Researcher: The target is an FRG domain-containing protein from Pseudomonadota. Its site is mostly helical, with strands and loops contributing, and mixes hydrophobic and charged side chains. The binder is a nanobody, numbered sequentially rather than by an antibody scheme.

Target sequence: MKTRTVTTFAEFVEEVESLSENSDLMLFRGQAKKGNLLPSIARNDPSYDSTEDEKELLKELRRMGSSILPRADMDDWELLVVAQHFGMKTRLLDWTSNPLAALFFACNDWQKGTVYVYALDAMQFLGEPKKGPFETGKTQVIRPNLNNPRIIAQHGWFTAHKFSRKTKKFVPLEKNNEIKTSVLEIKVPEEARPILLKSLERHGVSSRTLFPDLEGLCKYLNWKHANA

Starting nanobody: QVQLVETGGGLVQPGGSLRLSCTASGFAMRYYIMNWVRQAPGKGLEWLSGISEDGSVTYYVDSVKGRFTISRDNAKNTLYLQMNSLQPDDTAVYFCARMDFSEDLGKARLEYWGQGTQVTVSS

Co-folded model of the target and the binder:
């Protein structure tokens, strides 16, 4: 995995333009943690095979769903995206086609220190639409239906991961032999984060623009604290 | 280092008023949604109010609407909560909190908190 460092908004834009020059689909993810590009279901214990637990969660979500789901006829992919949005742990990892949104998520994160934007050259990993999320043999890129204002505002995409029976774990993308050469790490030093947040605001990127449902988010905090 | 310091708590009679302040250091408040939360004795945390980065949009839980007013002064890096018509069940430790967004879509957190300021409403 190649690594680059950026300290200014202009440097970040130049890097993104260079990466995109020979790619049909570049996806970006901002995070505070170096590497460990794993979905939330696997992030704490990648050696646990959660596949059957995840299937059971979707069955329960579907059974309960007439009161909370947007549609009654959602397929397993659509349900998995909804589960992700409710904050359930899933085998999906969030990406965006908007590199400025990824930079925001990296710099806005609560942890001190260096933060990271990962760039994925993603076209060759696009998933086949007819296989379900537990039926694929490979980690794949998924384009969700644009039926959620937050996904639309963030230009949201996903990688859908699997438990590898050969390695007996979920394999991080940066360590996956088929994918790791398509991943670039962009380091953002701690001192650059406030400068970059200022530049992002000037270019119309802030929590207000990325989360058009701020009232819903504030109400979610009460639910989250009640169930913590 | 991110630091939030609440002041302005105290003992007040029912029907009284208090104004809480929260001074931030180690970050520019203007880039963050800011919040007030409280914890009554023996209870969990309760989110009360939030305010957008530029102060143009405010949010309140129903139990404090019309009684509490959130505001901010970004030039002073300070958040405020004006509390009117206080009742005994408003007795709690009041915290200000910065809202952060995780790398996962749709996730918001209150990761940085002050030490809190005690508000006691009793006759």
């Amino acid at each position: 995995m190649k690594t680059r460092t950026v300290t200014t908004f202009a440097e970040f834009v130049e890097e993104v333009e260079s990466l995109s020059e020979n790619s049909d689909l570049m996806l970006f993810r901002g995070q505070a943690k170096k590497g460990n590009l794993l979905p939330s279901i696997a992030r704490n214990d990648p050696s646990y095979d959660s596949t059957e637990d995840e299937k059971e969660l979707l069955k329960e979500l579907r059974r309960m769903g007439s009161s909370i789901l947007p549609r009654a006829d959602m397929d397993d992919w659509e349900l998995l995206v909804v589960a992700q949005h409710f904050g359930m742990k899933t085998r999906l990892l969030d990406w965006t086609s908007n590199p400025l949104a990824a930079l925001f998520f990296a710099c806005n994160d609560w942890q001190k220190g260096t933060v990271y934007v990962y760039a994925l050259d993603a076209m060759q990993f696009l998933g086949e639409p007819k296989k379900g999320p537990f039926e694929t043999g490979k980690t794949q890129v998924i384009r969700p239906n644009l039926n959620n204002p937050r996904i639309i505002a963030q230009h949201g995409w996903f990688t859908a991961h699997k438990f590898s029976r050969k390695t007996k774990k979920f394999v991080p993308l940066e360590k996956n032999n088929e994918i790791k050469t398509s991943v670039l790490e962009i380091k953002v030093p701690e001192e650059a984060r406030p400068i970059l947040l200022k530049s992002l605001e000037r270019h119309g990127v802030s929590s207000r623009t990325l989360f058009p449902d701020l009232e819903g988010l504030c109400k979610y905090l009460n639910w989250k604290h009640a169930n913590a | 280092q991110v630091q939030l310091v609440e002041t302005g708590g105290g003992l007040v009679q029912p029907g009284g008023s208090l104004r809480l302040s929260c001074t931030a250091s180690g970050f520019a408040m203007r880039y963050y949604i800011m919040n007030w939360v409280r914890q009554a004795p023996g209870k969990g945390l309760e989110w009360l109010s939030g305010i957008s980065e530029d102060g143009s949009v405010t949010y309140y839980v129903d139990s404090v609407k019309g009684r509490f007013t959130i505001s901010r002064d970004n030039a002073k890096n300070t958040l405020y909560l004006q509390m009117n018509s206080l009742q005994p069940d408003d007795t709690a430790v009041y915290f200000c909190a910065r809202m952060d967004f995780s790398e996962d879509l749709g996730k918001a957190r209150l990761e940085y908190w002050g030490q809190g300021t005690q508000v006691t409403v009793s006759s």

Modeller: Every structure and binding outcome here is computed rather than measured. Each candidate is built on, and compared with, the best design so far, called the baseline.

Researcher: In CDR3, L105 rests against target D94, Q154 and F158, and its backbone hydrogen-bonds to that aspartate. Does L105N make a better or a worse binder?

Modeller: A far worse one, by prediction. No reliable pose emerges, but in this background leucine's nonpolar packing may be hard to spare.

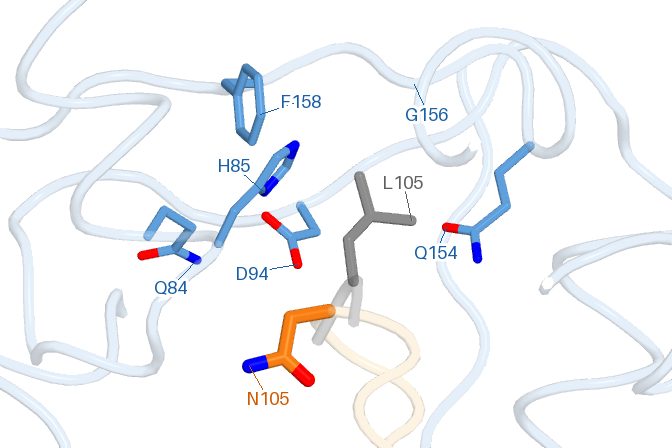
L105N overlaid on the baseline pose near target D94, Q154 and F158, with the old side chain gray, the new orange and target residues blue. These views use one predicted model apiece and draw its polar contacts as dashes; the text follows the consensus of the predictions, so the two can differ.

Researcher: Y31 in CDR1 lies against target L197 and K198, while Y112 in CDR3 grazes target W110. Would Y31D with Y112F make the binder better?

Modeller: Probably not; it looks worse, and its placement is uncertain. Aspartate may cover the leucine poorly, though neither mutation is tested alone.

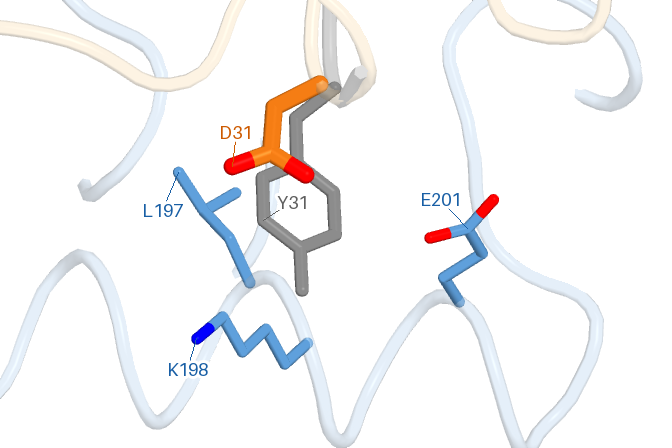
Y31D beside target L197, K198 and E201.

Researcher: In CDR3, R109 contacts target W110 near the like-charged target K224, and L110 meets target L221. Is R109I with L110K predicted to be an improvement?

Modeller: No, a large step backward, with no dependable pose. Placing lysine's charge against a leucine could outweigh any relief from repulsion.

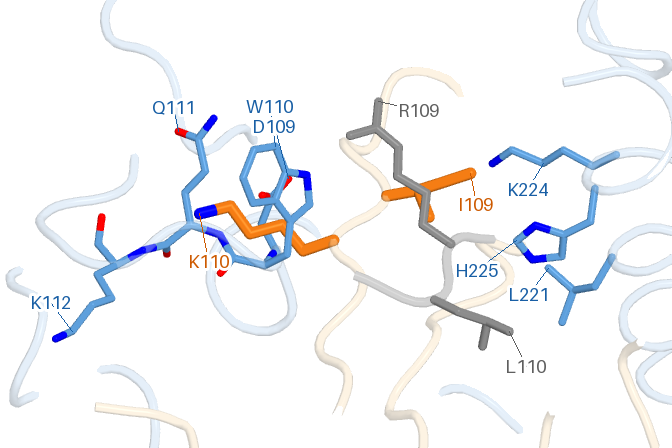
R109I and L110K overlaid on the baseline pose near target W110, L221 and K224.

Researcher: G106 in CDR3 just reaches target R150 and F211. Would G106Y be preferred?

Modeller: No, the baseline is predicted to bind better. The new contacts are unresolved; tyrosine may crowd the site or restrict a turn that glycine allows.

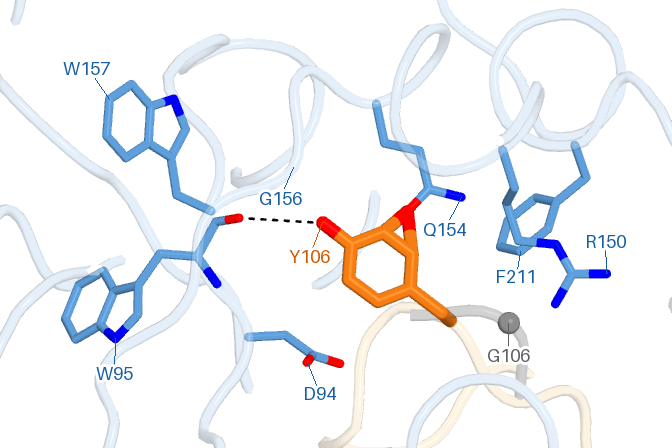
G106Y near target R150, Q154 and F211.

Researcher: In CDR3, R98 brushes target W110. E103 contacts target Q31 and salt-bridges to target R29, but sits near acidic target D109. L105 still meets target D94, Q154 and F158. Do R98V, E103Q and L105N together increase or decrease binding?

Modeller: They greatly increase predicted binding, and all three enter the baseline. V98 packs against target W110. Q103 hydrogen-bonds to the backbone of target F28 and G30 and contacts target R29 and F105, while N105 meets target Q84. A neutral amide at 103 plausibly removes repulsion while adding a hydrogen-bond donor. No single mutation can be credited, but L105N fared badly alone, so its companions seem to offset or alter its effect.

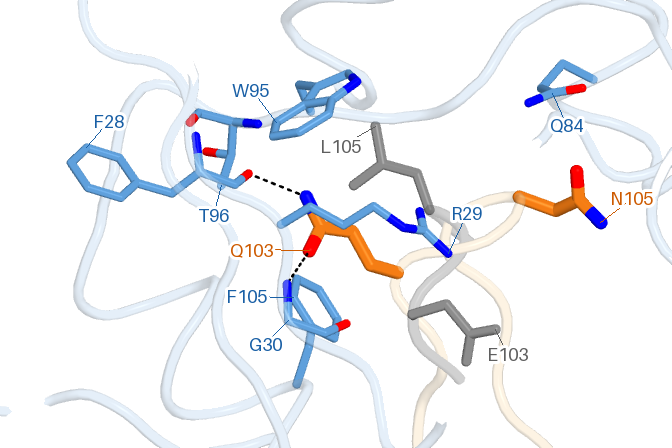
E103Q and L105N among target F28, R29, G30 and Q84.

Researcher: With Q103 now bonded to the target backbone, does Q103I make a better or a worse binder?

Modeller: A much worse predicted binder, without a trustworthy pose. Isoleucine's side chain cannot hydrogen-bond, suggesting that neutrality alone is insufficient here.

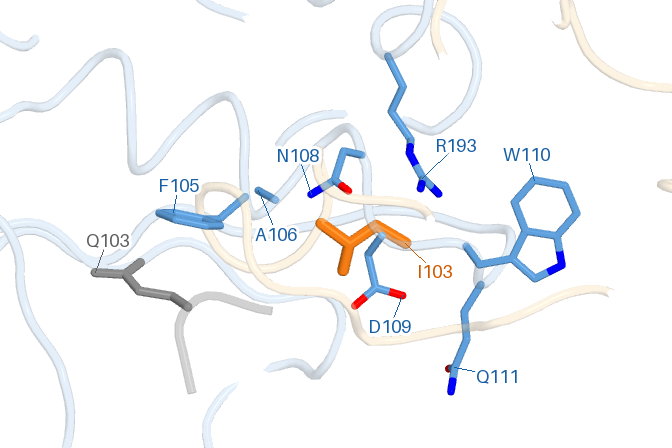
Q103I overlaid on the baseline pose near target F105, N108 and D109.

Researcher: Y32 in CDR1 leans on target N108 and W110. Would Y32L help?

Modeller: Probably not; it looks far worse. Leucine only skims both, and binder R30 loses its salt bridge to target E201. The broad aromatic ring may help seat the whole loop.

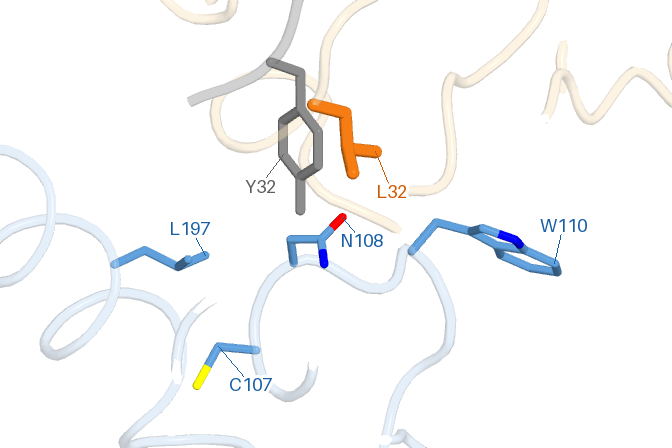
Y32L beside target N108 and W110.

Researcher: V98 contacts target W110, G106 grazes target F211, and L110 meets target L221. Is combining V98R, G106W and L110T a predicted improvement?

Modeller: No, a major step backward, with no clear binding geometry. Tryptophan may crowd position 106, as suspected for tyrosine, but the other mutations could contribute.

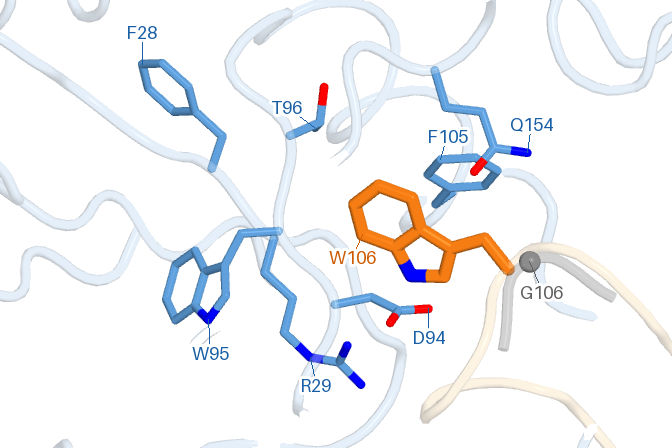
G106W near target D94, W95 and F105.

Researcher: F27 in CDR1 touches target W110, and R109 now salt-bridges to target D109. Would F27W with R109L be preferred?

Modeller: No, the baseline is expected to bind far better. W27 still touches target W110, but L109 has no stable contact. The missing charge pair is a plausible cause, though it is not isolated.

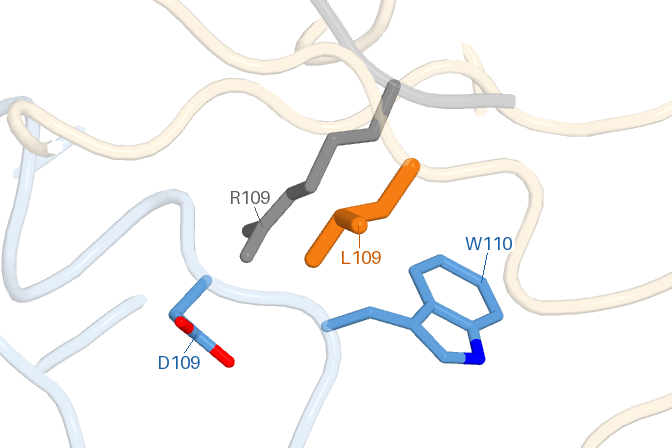
R109L near target D109 and W110.

Researcher: V57 in CDR2 rests on target L214, and E111 in CDR3 on target W110. How does V57G with E111A affect binding?

Modeller: Predicted binding increases, and both join the baseline. G57 just brushes target R208, binder S52 gains contact with that arginine, and A111 stays against target W110. Smaller side chains may let the loops settle, and alanine may suit the tryptophan better than a charge does.

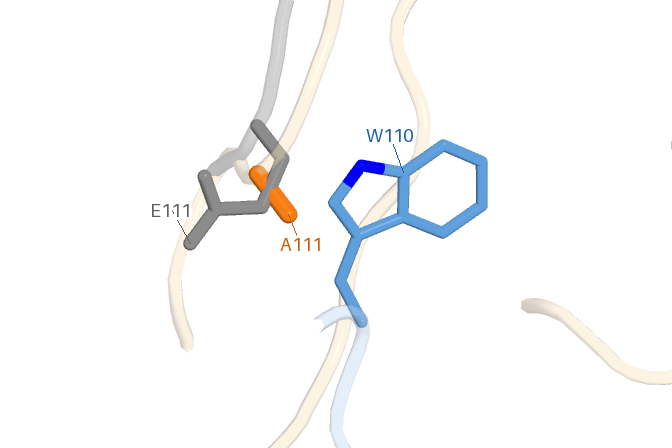
E111A beside target W110.

Researcher: L110 now makes only glancing contact with target L221 and H225. Does L110T make a better or a worse binder?

Modeller: A far worse one in the prediction. T110 still grazes target L221, so local contacts explain little. Binder F101 loses its backbone hydrogen bond to target N108 and its contact with target L214, suggesting that leucine supports CDR3's shape.

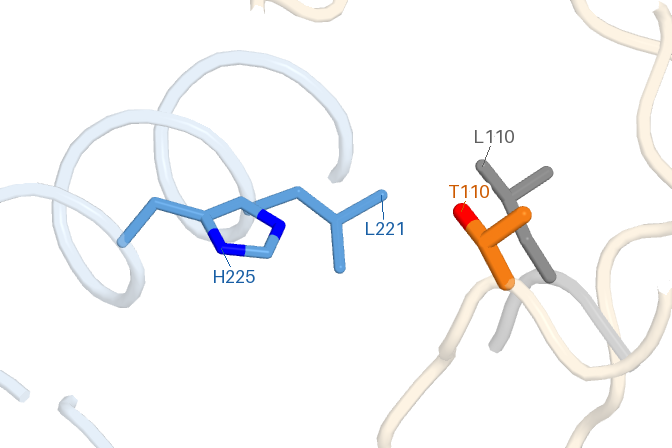
L110T near target L221 and H225.

Researcher: Q103 bonds to target F28 and G30, A108 in CDR3 contacts target L217, and L110 skims target L221 and H225. Would Q103Y, A108Y and L110S improve the binder?

Modeller: Probably not; this candidate looks far worse and cannot be placed reliably. It replaces two residues already sensitive to single mutations, so the role of A108Y is unclear.

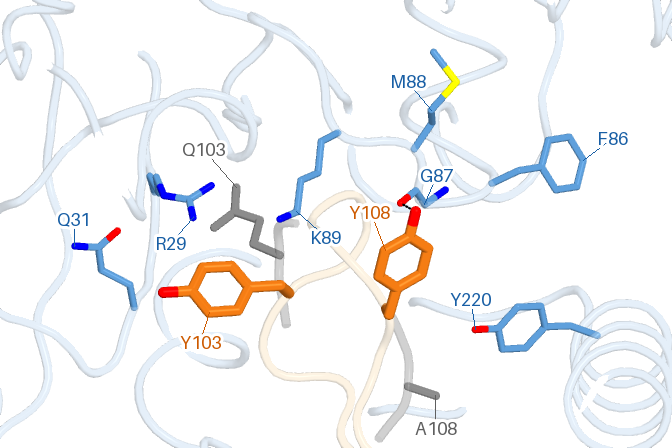
Q103Y and A108Y with target R29, Q31, F86 and Y220.

Researcher: In CDR3, S102 brushes target F105, while D104 salt-bridges to target R29 and R43 near acidic target D94. Is S102Y with D104A predicted to improve on the baseline?

Modeller: No, it falls far behind. Y102 only grazes target F105 and D109, A104 scarcely reaches target D94, and binder N105 loses its bonds to target Q84 and R150. Tyrosine apparently cannot make up for losing both salt bridges.

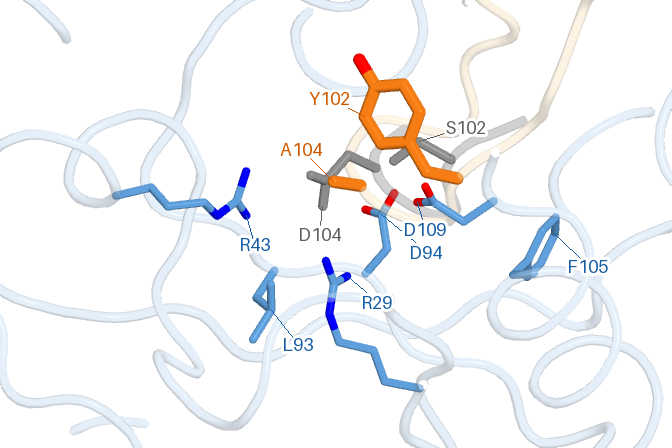
D104A and S102Y near target R29, R43, D94 and F105.

Researcher: I33 in CDR1 sits against target S207. Would I33L be preferred?

Modeller: Yes, it is predicted to bind better and becomes the baseline. L33 meets target L214, and backbone hydrogen bonds appear from binder Y31 to target N108 and binder Y60 to target E215. Moving the side-chain branch outward probably improves the hydrophobic fit.

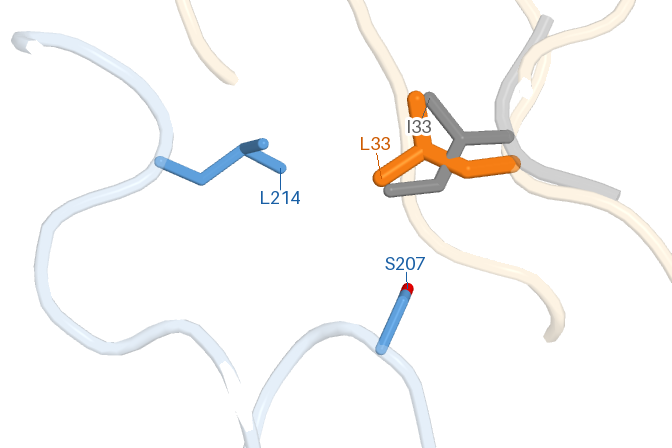
I33L with target S207 and L214.

Researcher: G57 grazes target R208, Q103 keeps its bonds to the target backbone, and Y112 now rests on target W110. What do G57D, Q103F and Y112I do to binding?

Modeller: Computed binding drops sharply. D57 gains a salt bridge to target R208 and I112 retains target W110, but F103 merely lies against target R29. Losing glutamine's hydrogen bonds may outweigh the new charge pairing.

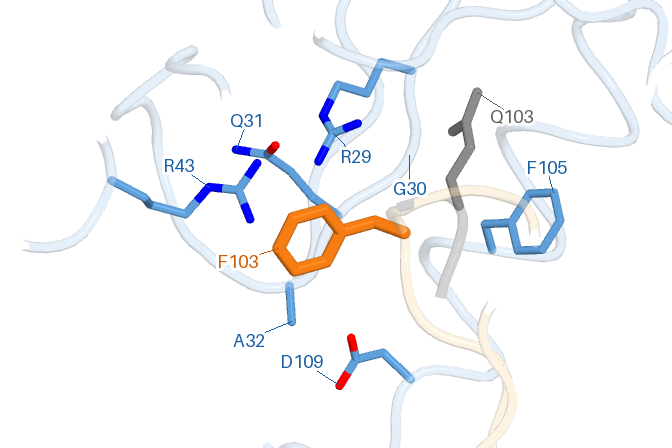
Q103F near target R29, G30 and F105.

Researcher: F101 in CDR3 nestles among target F104, F105, S207, F211 and L214. Q103 bonds to target F28 and G30, and N105 to target Q84, D94 and R150. Do F101L, Q103P and N105S make a better or a worse binder?

Modeller: A far worse one, as modelled. L101 no longer reaches target F104 or F105, P103 touches target D94 and F105 without hydrogen bonds, and S105 has no lasting partner. Lost aromatic packing, lost bonds and proline's rigidity could all contribute.

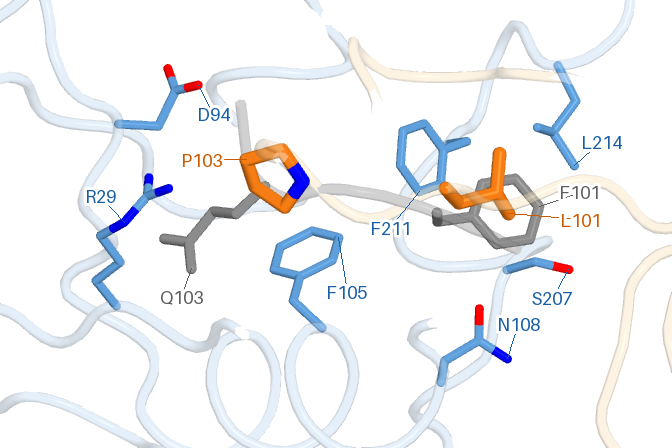
F101L and Q103P among target D94, F105, F211 and L214.

Researcher: Which design is best overall?

Modeller: The one carrying I33L, V57G, R98V, E103Q, L105N and E111A. It is predicted to bind far better than the start, with a confidently modelled interface.

Its sequence: QVQLVETGGGLVQPGGSLRLSCTASGFAMRYYLMNWVRQAPGKGLEWLSGISEDGSGTYYVDSVKGRFTISRDNAKNTLYLQMNSLQPDDTAVYFCAVMDFSQDNGKARLAYWGQGTQVTVSS

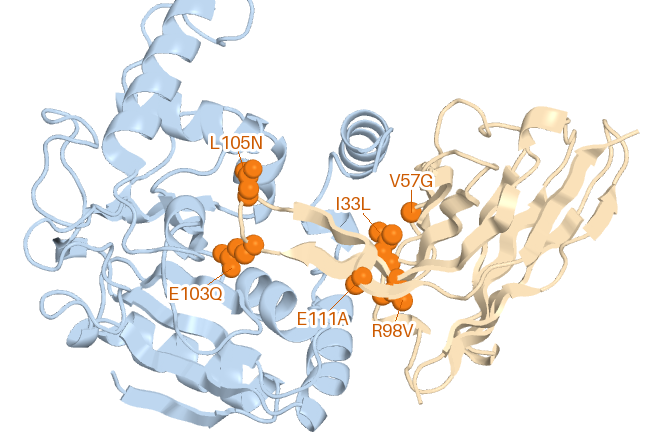
The final complex, with the target pale blue, the binder pale orange and side chains that differ from the start as orange spheres.

Researcher: What does this target want from a binder?

Modeller: The predictions favor an interface centered on CDR3: aromatic F101 in a hydrophobic patch, the Q103 amide against target backbone, and acidic D104 and basic R109 paired with opposite charges. Of these, only position 103 is tested alone. They also favor aromatic Y32 and compact, uncharged V98 and A111 around target W110, though the last two arrive with other mutations, and leucine at 33 against target L214.

They disfavor hydrophobic replacements at binder position 103, bulk at 106 and polar substitutes for L110. Those last two positions show that even a residue with little direct target contact can be costly to change.